Recognition of a DUF5663 domain protein by a three-helix minibinder

The surface that the binder covers on its target, a DUF5663 domain-containing protein from Nocardiaceae, is almost entirely helical and mixes nonpolar patches with charged, mostly acidic, side chains. All structures and effects on binding described here are computed rather than measured.

Target sequence: MTRRLADDPLLHDLVQVLSGKLPDLGAEAITDLAQVVYAELELRVGTRLAEGLSDSQLHDFEVLSDTGDEHGMARWLDTTVPHHRQLVRAIRTELIDETVEAVDRHT

Starting binder sequence: MLTKKQVRFIEKFAKLFGKEGGFERLVKAFLKFFEKYKGKLSPEFLKELFEIVIEPLYEKIEKIEQ

Predicted complex (target, then binder):
Amino acid sequence: MTRRLADDPLLHDLVQVLSGKLPDLGAEAITDLAQVVYAELELRVGTRLAEGLSDSQLHDFEVLSDTGDEHGMARWLDTTVPHHRQLVRAIRTELIDETVEAVDRHT
Amino acid sequence: MLTKKQVRFIEKFAKLFGKEGGFERLVKAFLKFFEKYKGKLSPEFLKELFEIVIEPLYEKIEKIEQ
């Protein structure tokens, strides 16, 4: 069974992690902050991947996307970047650390 | 520095997150957060959050459009 990137538990636990690291921030603010952080995570992951892909690989993904082949795009990711979940985890850690540090710096 | 092909990849890649995503979505999410929390959270924190999420985006977009 091929797991899509959006189904990765590390991406879905962001609210819980931020709550634990920023206990003085209210629950509503944590939820709203997590939405911003999640949007940034999506872009950072996509950017880091794009920087490492050849023009041929970028083209192959674009064809799958233009045909609406979501399962093909997920398979393409697993084949082309087999360690992408490790990449997502690393970027998620970096972004959480940056965000928490920014809050701590101004409290 | 991002090429046009890389930018198209980034915008289409967001479908693997199961969301409509992209540069506009991030900007809208940040602006909504900013409007809701200005006056409630530290202006210095909001400025640093802008520097984390928005400032790098403008640098990448500016280079692509030129």
């Amino acid at each position: 069974m091929t797991r899509r990137l959006a189904d990765d538990p590390l991406l879905h636990d962001l609210v819980q992690v931020l709550s634990g690291k920023l206990p003085d921030l209210g629950a509503e603010a944590i939820t709203d902050l997590a939405q911003v952080v999640y949007a940034e995570l999506e872009l950072r992951v996509g950017t880091r991947l794009a920087e490492g892909l050849s023009d041929s690989q970028l083209h192959d993904f674009e064809v799958l996307s233009d045909t609406g082949d979501e399962h093909g795009m997920a398979r393409w990711l697993d084949t082309t970047v087999p360690h992408h979940r490790q990449l997502v985890r690393a970027i998620r850690t970096e972004l959480i650390d940056e965000t928490v540090e920014a809050v701590d710096r101004h409290t | 520095m991002l090429t046009k092909k890389q930018v198209r990849f980034i915008e289409k890649f967001a479908k693997l997150f199961g969301k409509e995503g992209g540069f506009e979505r991030l900007v809208k999410a940040f602006l909504k957060f900013f409007e809701k929390y200005k006056g409630k959270l530290s202006p210095e924190f909001l400025k640093e959050l802008f520097e984390i999420v928005i400032e790098p985006l403008y640098e990448k977009i500016e280079k692509i459009e030129q």

The binder's first helix lies along the target's Gly46, Leu49 and Phe61, its second crosses Asp32 and Val36, and its third reaches Ala102 and His106. Each mutant of the binder is compared with the baseline, the best design so far, and a mutant that improves on it takes its place.

Phe9→Leu + Ile10→Phe + Leu26→Ile + Tyr37→Phe gives a large predicted loss. The model cannot place this mutant reliably, so its contacts are unknown. In the baseline, Phe9 nestles among the target's Leu49, Leu58, Phe61 and Trp76, and Tyr37 hydrogen-bonds to the target's Asp32. A smaller residue 9 and a missing hydroxyl are both plausible causes.

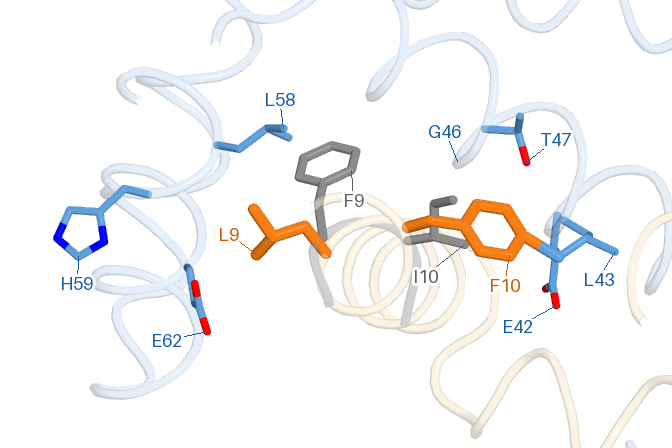
Phe9→Leu and Ile10→Phe near the target's Gly46, Thr47 and Leu58, with old side chains gray, new ones orange and target residues blue. In every panel, a dashed line is a polar contact in that particular model; the discussion ignores those that don't recur across predictions.

With Phe13→Ile + Phe30→Ser, predicted affinity decreases. Phe13 reaches the target's Leu5, Val45, Gly46, Leu49, Phe61 and Leu77, whereas the shorter, branched isoleucine retains only Phe61 and probably leaves the pocket underfilled. Residue 30 only grazes the target in either form.

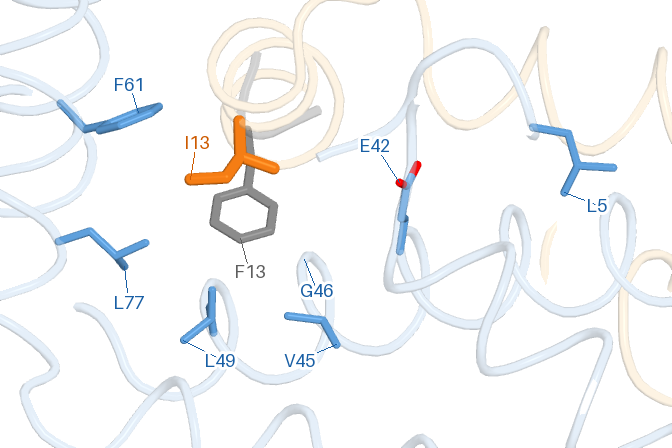
Phe13→Ile among the target's Val45, Leu49, Phe61 and Leu77.

The Ile10→Val + Val53→Phe mutant is more likely to bind, by the model, and becomes the baseline. Val53 touches the target's Val36 and Glu40; the phenyl ring keeps these and extends to Leu33, Val37 and Leu95. Since Val10 touches less of the target than isoleucine did, filling this nonpolar patch is the likelier explanation.

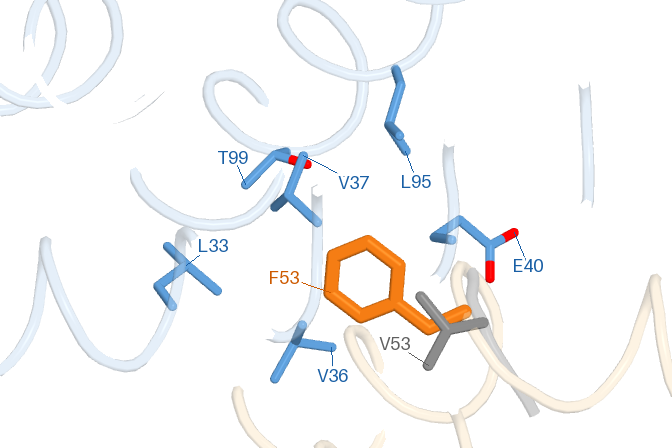
Val53→Phe beside the target's Leu33, Val36, Val37 and Leu95.

Gln6→Arg + Phe9→Tyr brings a predicted loss. Arg6 adds backbone hydrogen bonds and a salt bridge to the target's Asp55. Tyr9, however, trades most of the phenylalanine's pocket for a hydrogen bond to the target's Glu62, which suggests that its hydroxyl is poorly accommodated among nonpolar groups.

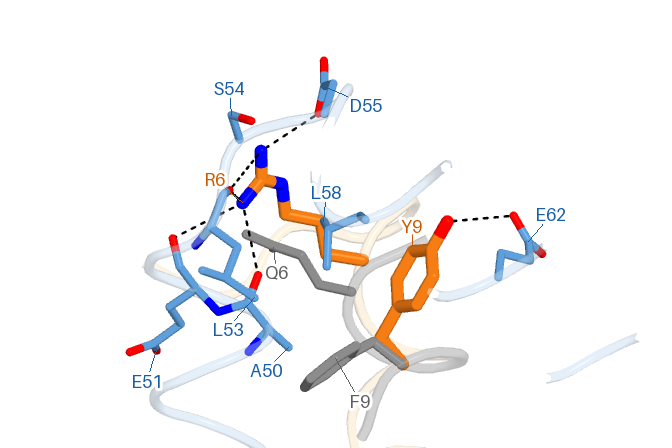
Phe9→Tyr and Gln6→Arg near the target's Asp55, Leu58 and Glu62.

Predicted affinity increases with Lys19→Met + Leu57→Met, and both substitutions are carried forward. Lys19, in a loop, has no lasting partner, while methionine lies against the target's Tyr38, Ala39 and Glu42. Met57 keeps the target's Leu43 and exchanges Glu40 for Arg44 and Thr47. Flexible nonpolar chains seem to suit both surfaces.

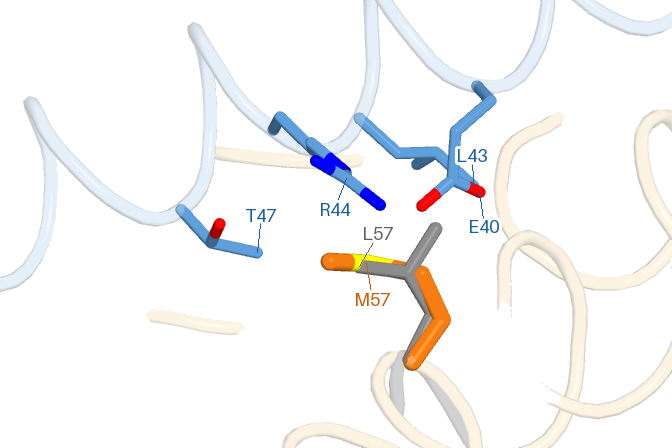
Leu57→Met beside the target's Glu40, Leu43, Arg44 and Thr47.

A large predicted loss follows Val10→Thr + Leu26→Asp + Phe33→Leu + Phe45→Asn. Asp26 lets go of the target's Leu43 and Glu40, whose charge may repel it, and Leu33 no longer reaches the target's Val36. Asn45 hydrogen-bonds to the target's backbone, and Thr10 shifts from the target's Thr47 to Gly46. The reduced nonpolar packing probably outweighs the new bonds.

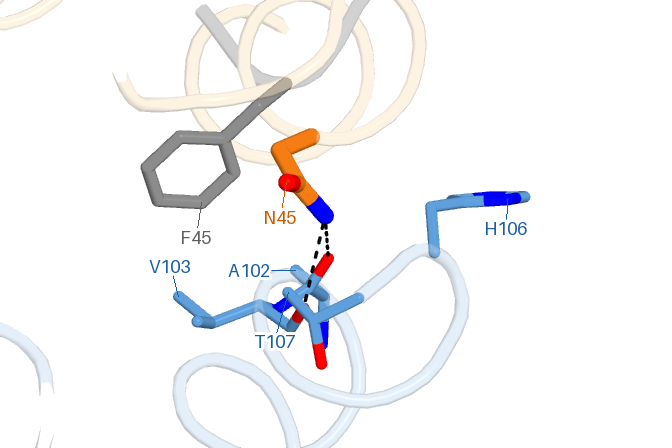
Phe45→Asn beside the target's Ala102, Val103 and His106.

Ser42→His + Glu48→His leaves the binder less likely to bind, by the model. His48 preserves the glutamate's hydrogen bond to the target's His106 but not its salt bridge to Arg105, a likely cost of removing the negative charge. Residue 42 has little contact before or after.

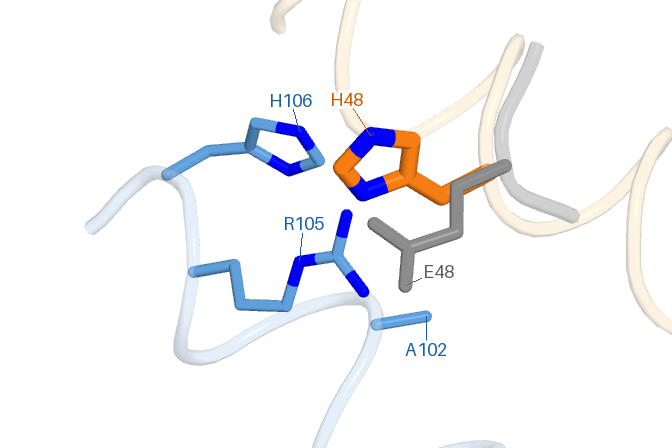
Glu48→His facing the target's Ala102, Arg105 and His106.

For Leu16→His + Glu48→Asp, predicted affinity decreases sharply. Asp48 keeps the salt bridge, although it no longer touches the target's Ala102. His16 hydrogen-bonds to the target's Ser65 but gives up leucine's packing on Phe61 and Leu77 and its backbone bond to Ala6. The binder's Phe13 and Phe17 also change partners, suggesting that the polar ring unsettles the whole cluster.

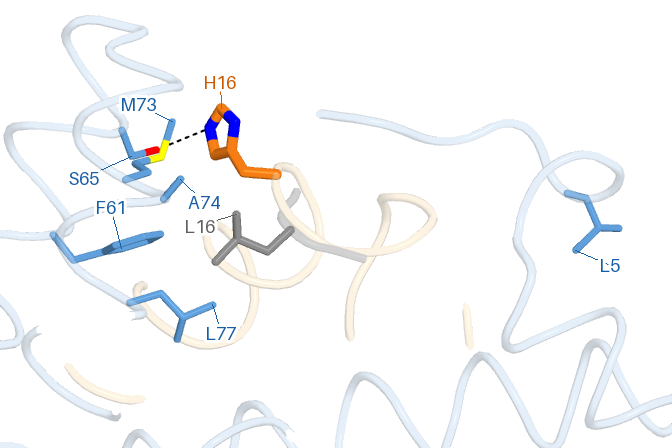
Leu16→His near the target's Phe61, Ser65, Met73 and Leu77.

Phe9→Leu + Phe13→Tyr produces a large predicted loss. The binder shifts on the target: Leu9 leaves the phenylalanine's pocket for the target's Leu10 and Val88, and Tyr13 retains only the target's Val45. The two original rings, one helical turn apart, appear to hold the first helix in register.

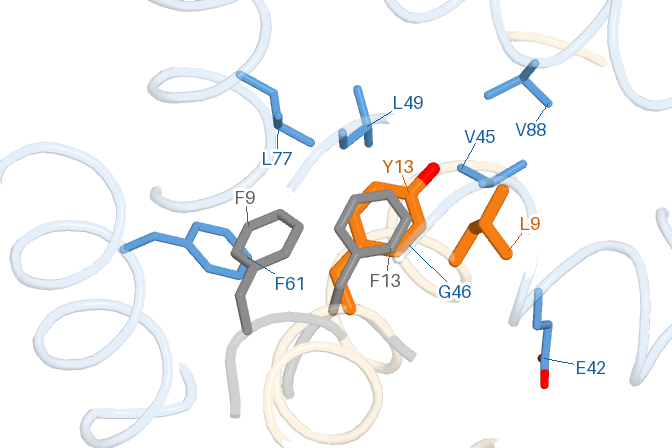
Phe13→Tyr and Phe9→Leu with the target's Val45, Leu49, Phe61 and Val88.

The model makes Leu16→Tyr + Phe30→Glu much less likely to bind. Tyr16 lies against the target's Glu70 and Met73, leaving Phe61 and Leu77 to the binder's Phe17. As with histidine, a polar ring seems a poor replacement for leucine. Glu30 scarcely meets the target, though it might disturb the binder's own core.

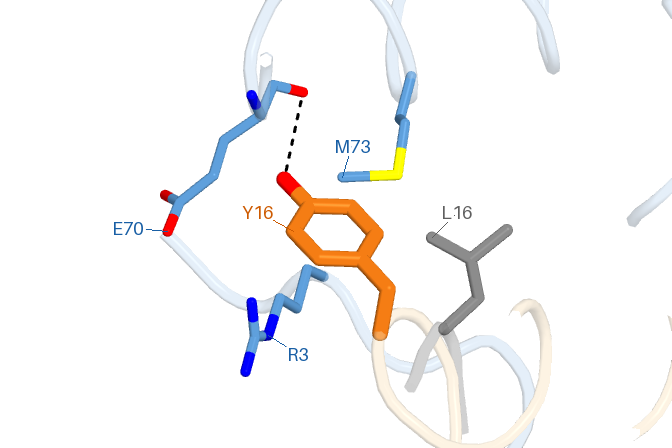
Leu16→Tyr near the target's Arg3, Glu70 and Met73, with the old binder superimposed on the new pose.

With Gln6→Arg + Lys60→Tyr, the predicted loss is large. Arg6 again pairs with the target's Asp55, while Tyr60 stays on the target's Thr47 but forfeits lysine's salt bridge to Glu51. The binder's Met57 and Ile61 also lose contacts, so the third helix may loosen. Arg6 itself, present in two losing mutants, cannot be cleared.

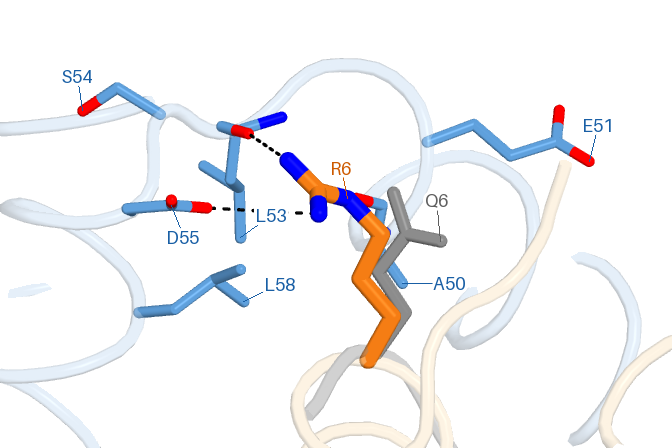
Gln6→Arg near the target's Ala50, Leu53 and Asp55.

Predicted affinity decreases steeply for Phe9→Thr + Tyr37→Asn, and no dependable binding mode emerges. Threonine is presumably too small to fill the Phe9 pocket, and asparagine too short to reproduce tyrosine's contacts with the target's Ala29 and Asp32.

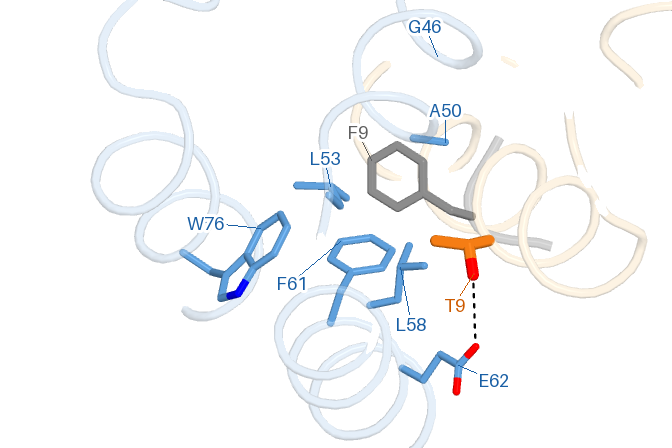
Phe9→Thr with the target's Leu58, Phe61 and Trp76.

Arg8→Ser + Val10→Tyr + Phe13→Tyr + Met57→Trp is less likely to bind, by the model. Tyr10 and Trp57 broaden their contacts around the target's Leu43 and Thr47, but Ser8 drops the salt bridge to the target's Glu62. Tyr13 finds a hydrogen bond to the target's His84 while losing Val45 and Phe61. The added bulk and hydrogen bonding apparently fail to compensate.

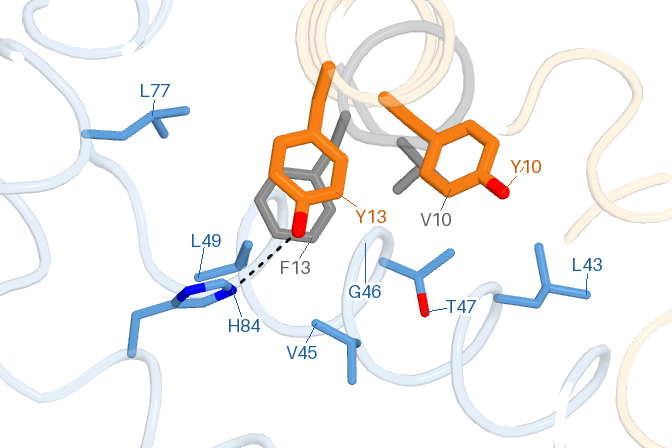
Phe13→Tyr and Val10→Tyr near the target's Leu43, Gly46, Leu49 and His84.

Arg8→Val + Glu48→Leu results in a large predicted loss. Both new side chains still touch the target, but the salt bridges to its Glu62 and Arg105 disappear, as does the hydrogen bond to His106. Nonpolar contact seems no substitute for complementary charge at these sites.

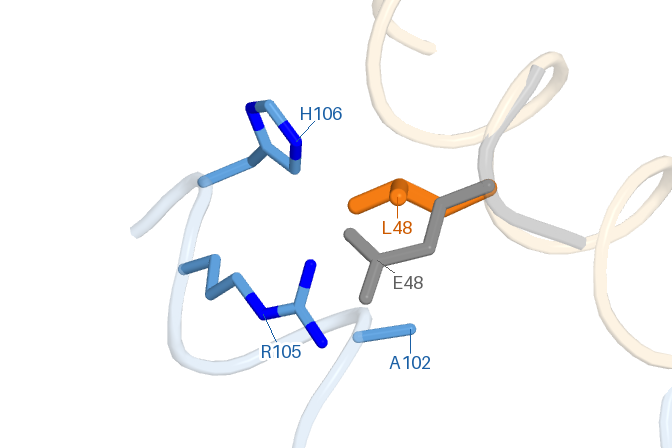
Glu48→Leu facing the target's Ala102, Arg105 and His106.

Predicted affinity is essentially unchanged by Phe45→Leu + Met57→Tyr, and the baseline stands. Leu45 covers the same target residues as phenylalanine: Ala102, Val103 and His106. Tyr57 adds packing on the target's Glu40 and a hydrogen bond to the Arg44 backbone, while the binder's Val10 and Ile61 slip off Thr47. Both positions appear tolerant, unless their effects cancel.

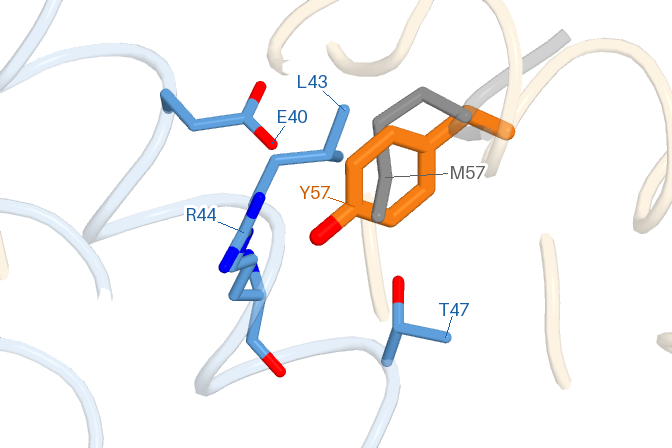
Met57→Tyr beside the target's Glu40, Leu43, Arg44 and Thr47.

Phe45→Ile + Ile52→Leu + Pro56→Glu + Ile61→Phe yields a predicted gain and is adopted. Leu52 adds the target's Thr99 to its contact with Glu98, Ile45 gives up the target's Ala102, and Phe61 stays on the target's Thr47. Glu56 only brushes the target's Arg44, but replacing proline may steady the third helix. These modest contact changes do not single out a cause.

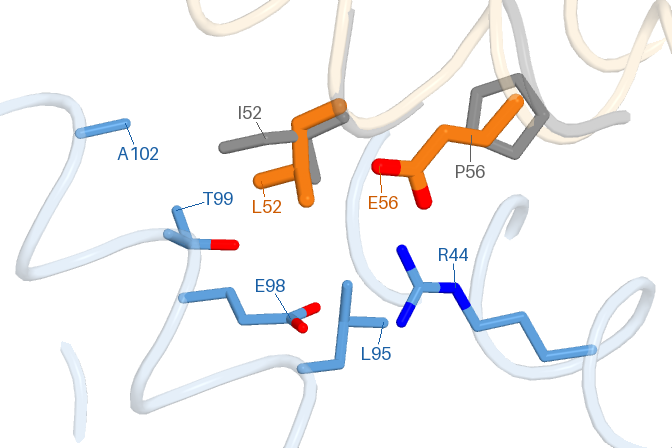
Ile52→Leu and Pro56→Glu near the target's Arg44, Glu98 and Thr99.

This mutant is the best design overall, with a confidently modelled interface and a large predicted gain over the start. It carries Ile10→Val + Lys19→Met + Phe45→Ile + Ile52→Leu + Val53→Phe + Pro56→Glu + Leu57→Met + Ile61→Phe.

Final binder sequence: MLTKKQVRFVEKFAKLFGMEGGFERLVKAFLKFFEKYKGKLSPEILKELFELFIEEMYEKFEKIEQ

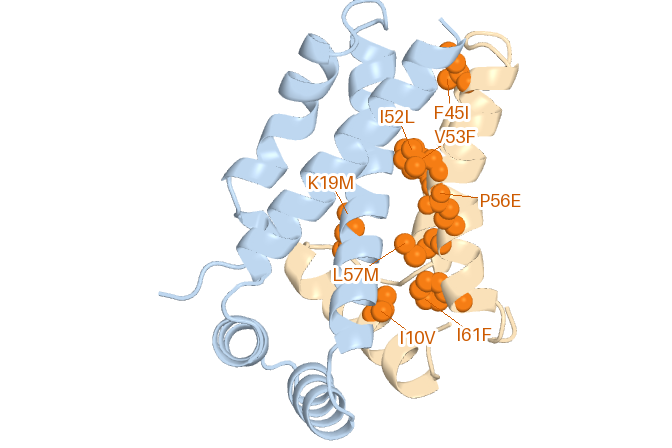
The whole final complex, with the target pale blue, the binder pale orange and side chains that differ from the start as orange spheres.

Because every mutant combines substitutions, the preferences of individual positions are inferred. The predictions favor a first helix that sets Phe9, Phe13, Leu16 and Phe17 into the nonpolar surface formed by the target's Val45, Leu49, Phe61, Trp76 and Leu77. They also favor phenylalanine at binder position 53, reaching the target's Leu33, Val37 and Leu95, and nonpolar side chains at 19, 26, 33 and 45. Position 57 appears to accept methionine or tyrosine.

Around this core, the favored designs keep the binder's Arg8, Glu48 and Lys60 paired with the target's Glu62, Arg105 and Glu51, and the binder's Tyr37 hydrogen-bonded to Asp32. The changes to avoid, by the model, are smaller or hydroxyl-bearing side chains at binder positions 9 and 13, polar rings at 16, and the removal of paired charges, even where the replacement makes new contacts of its own.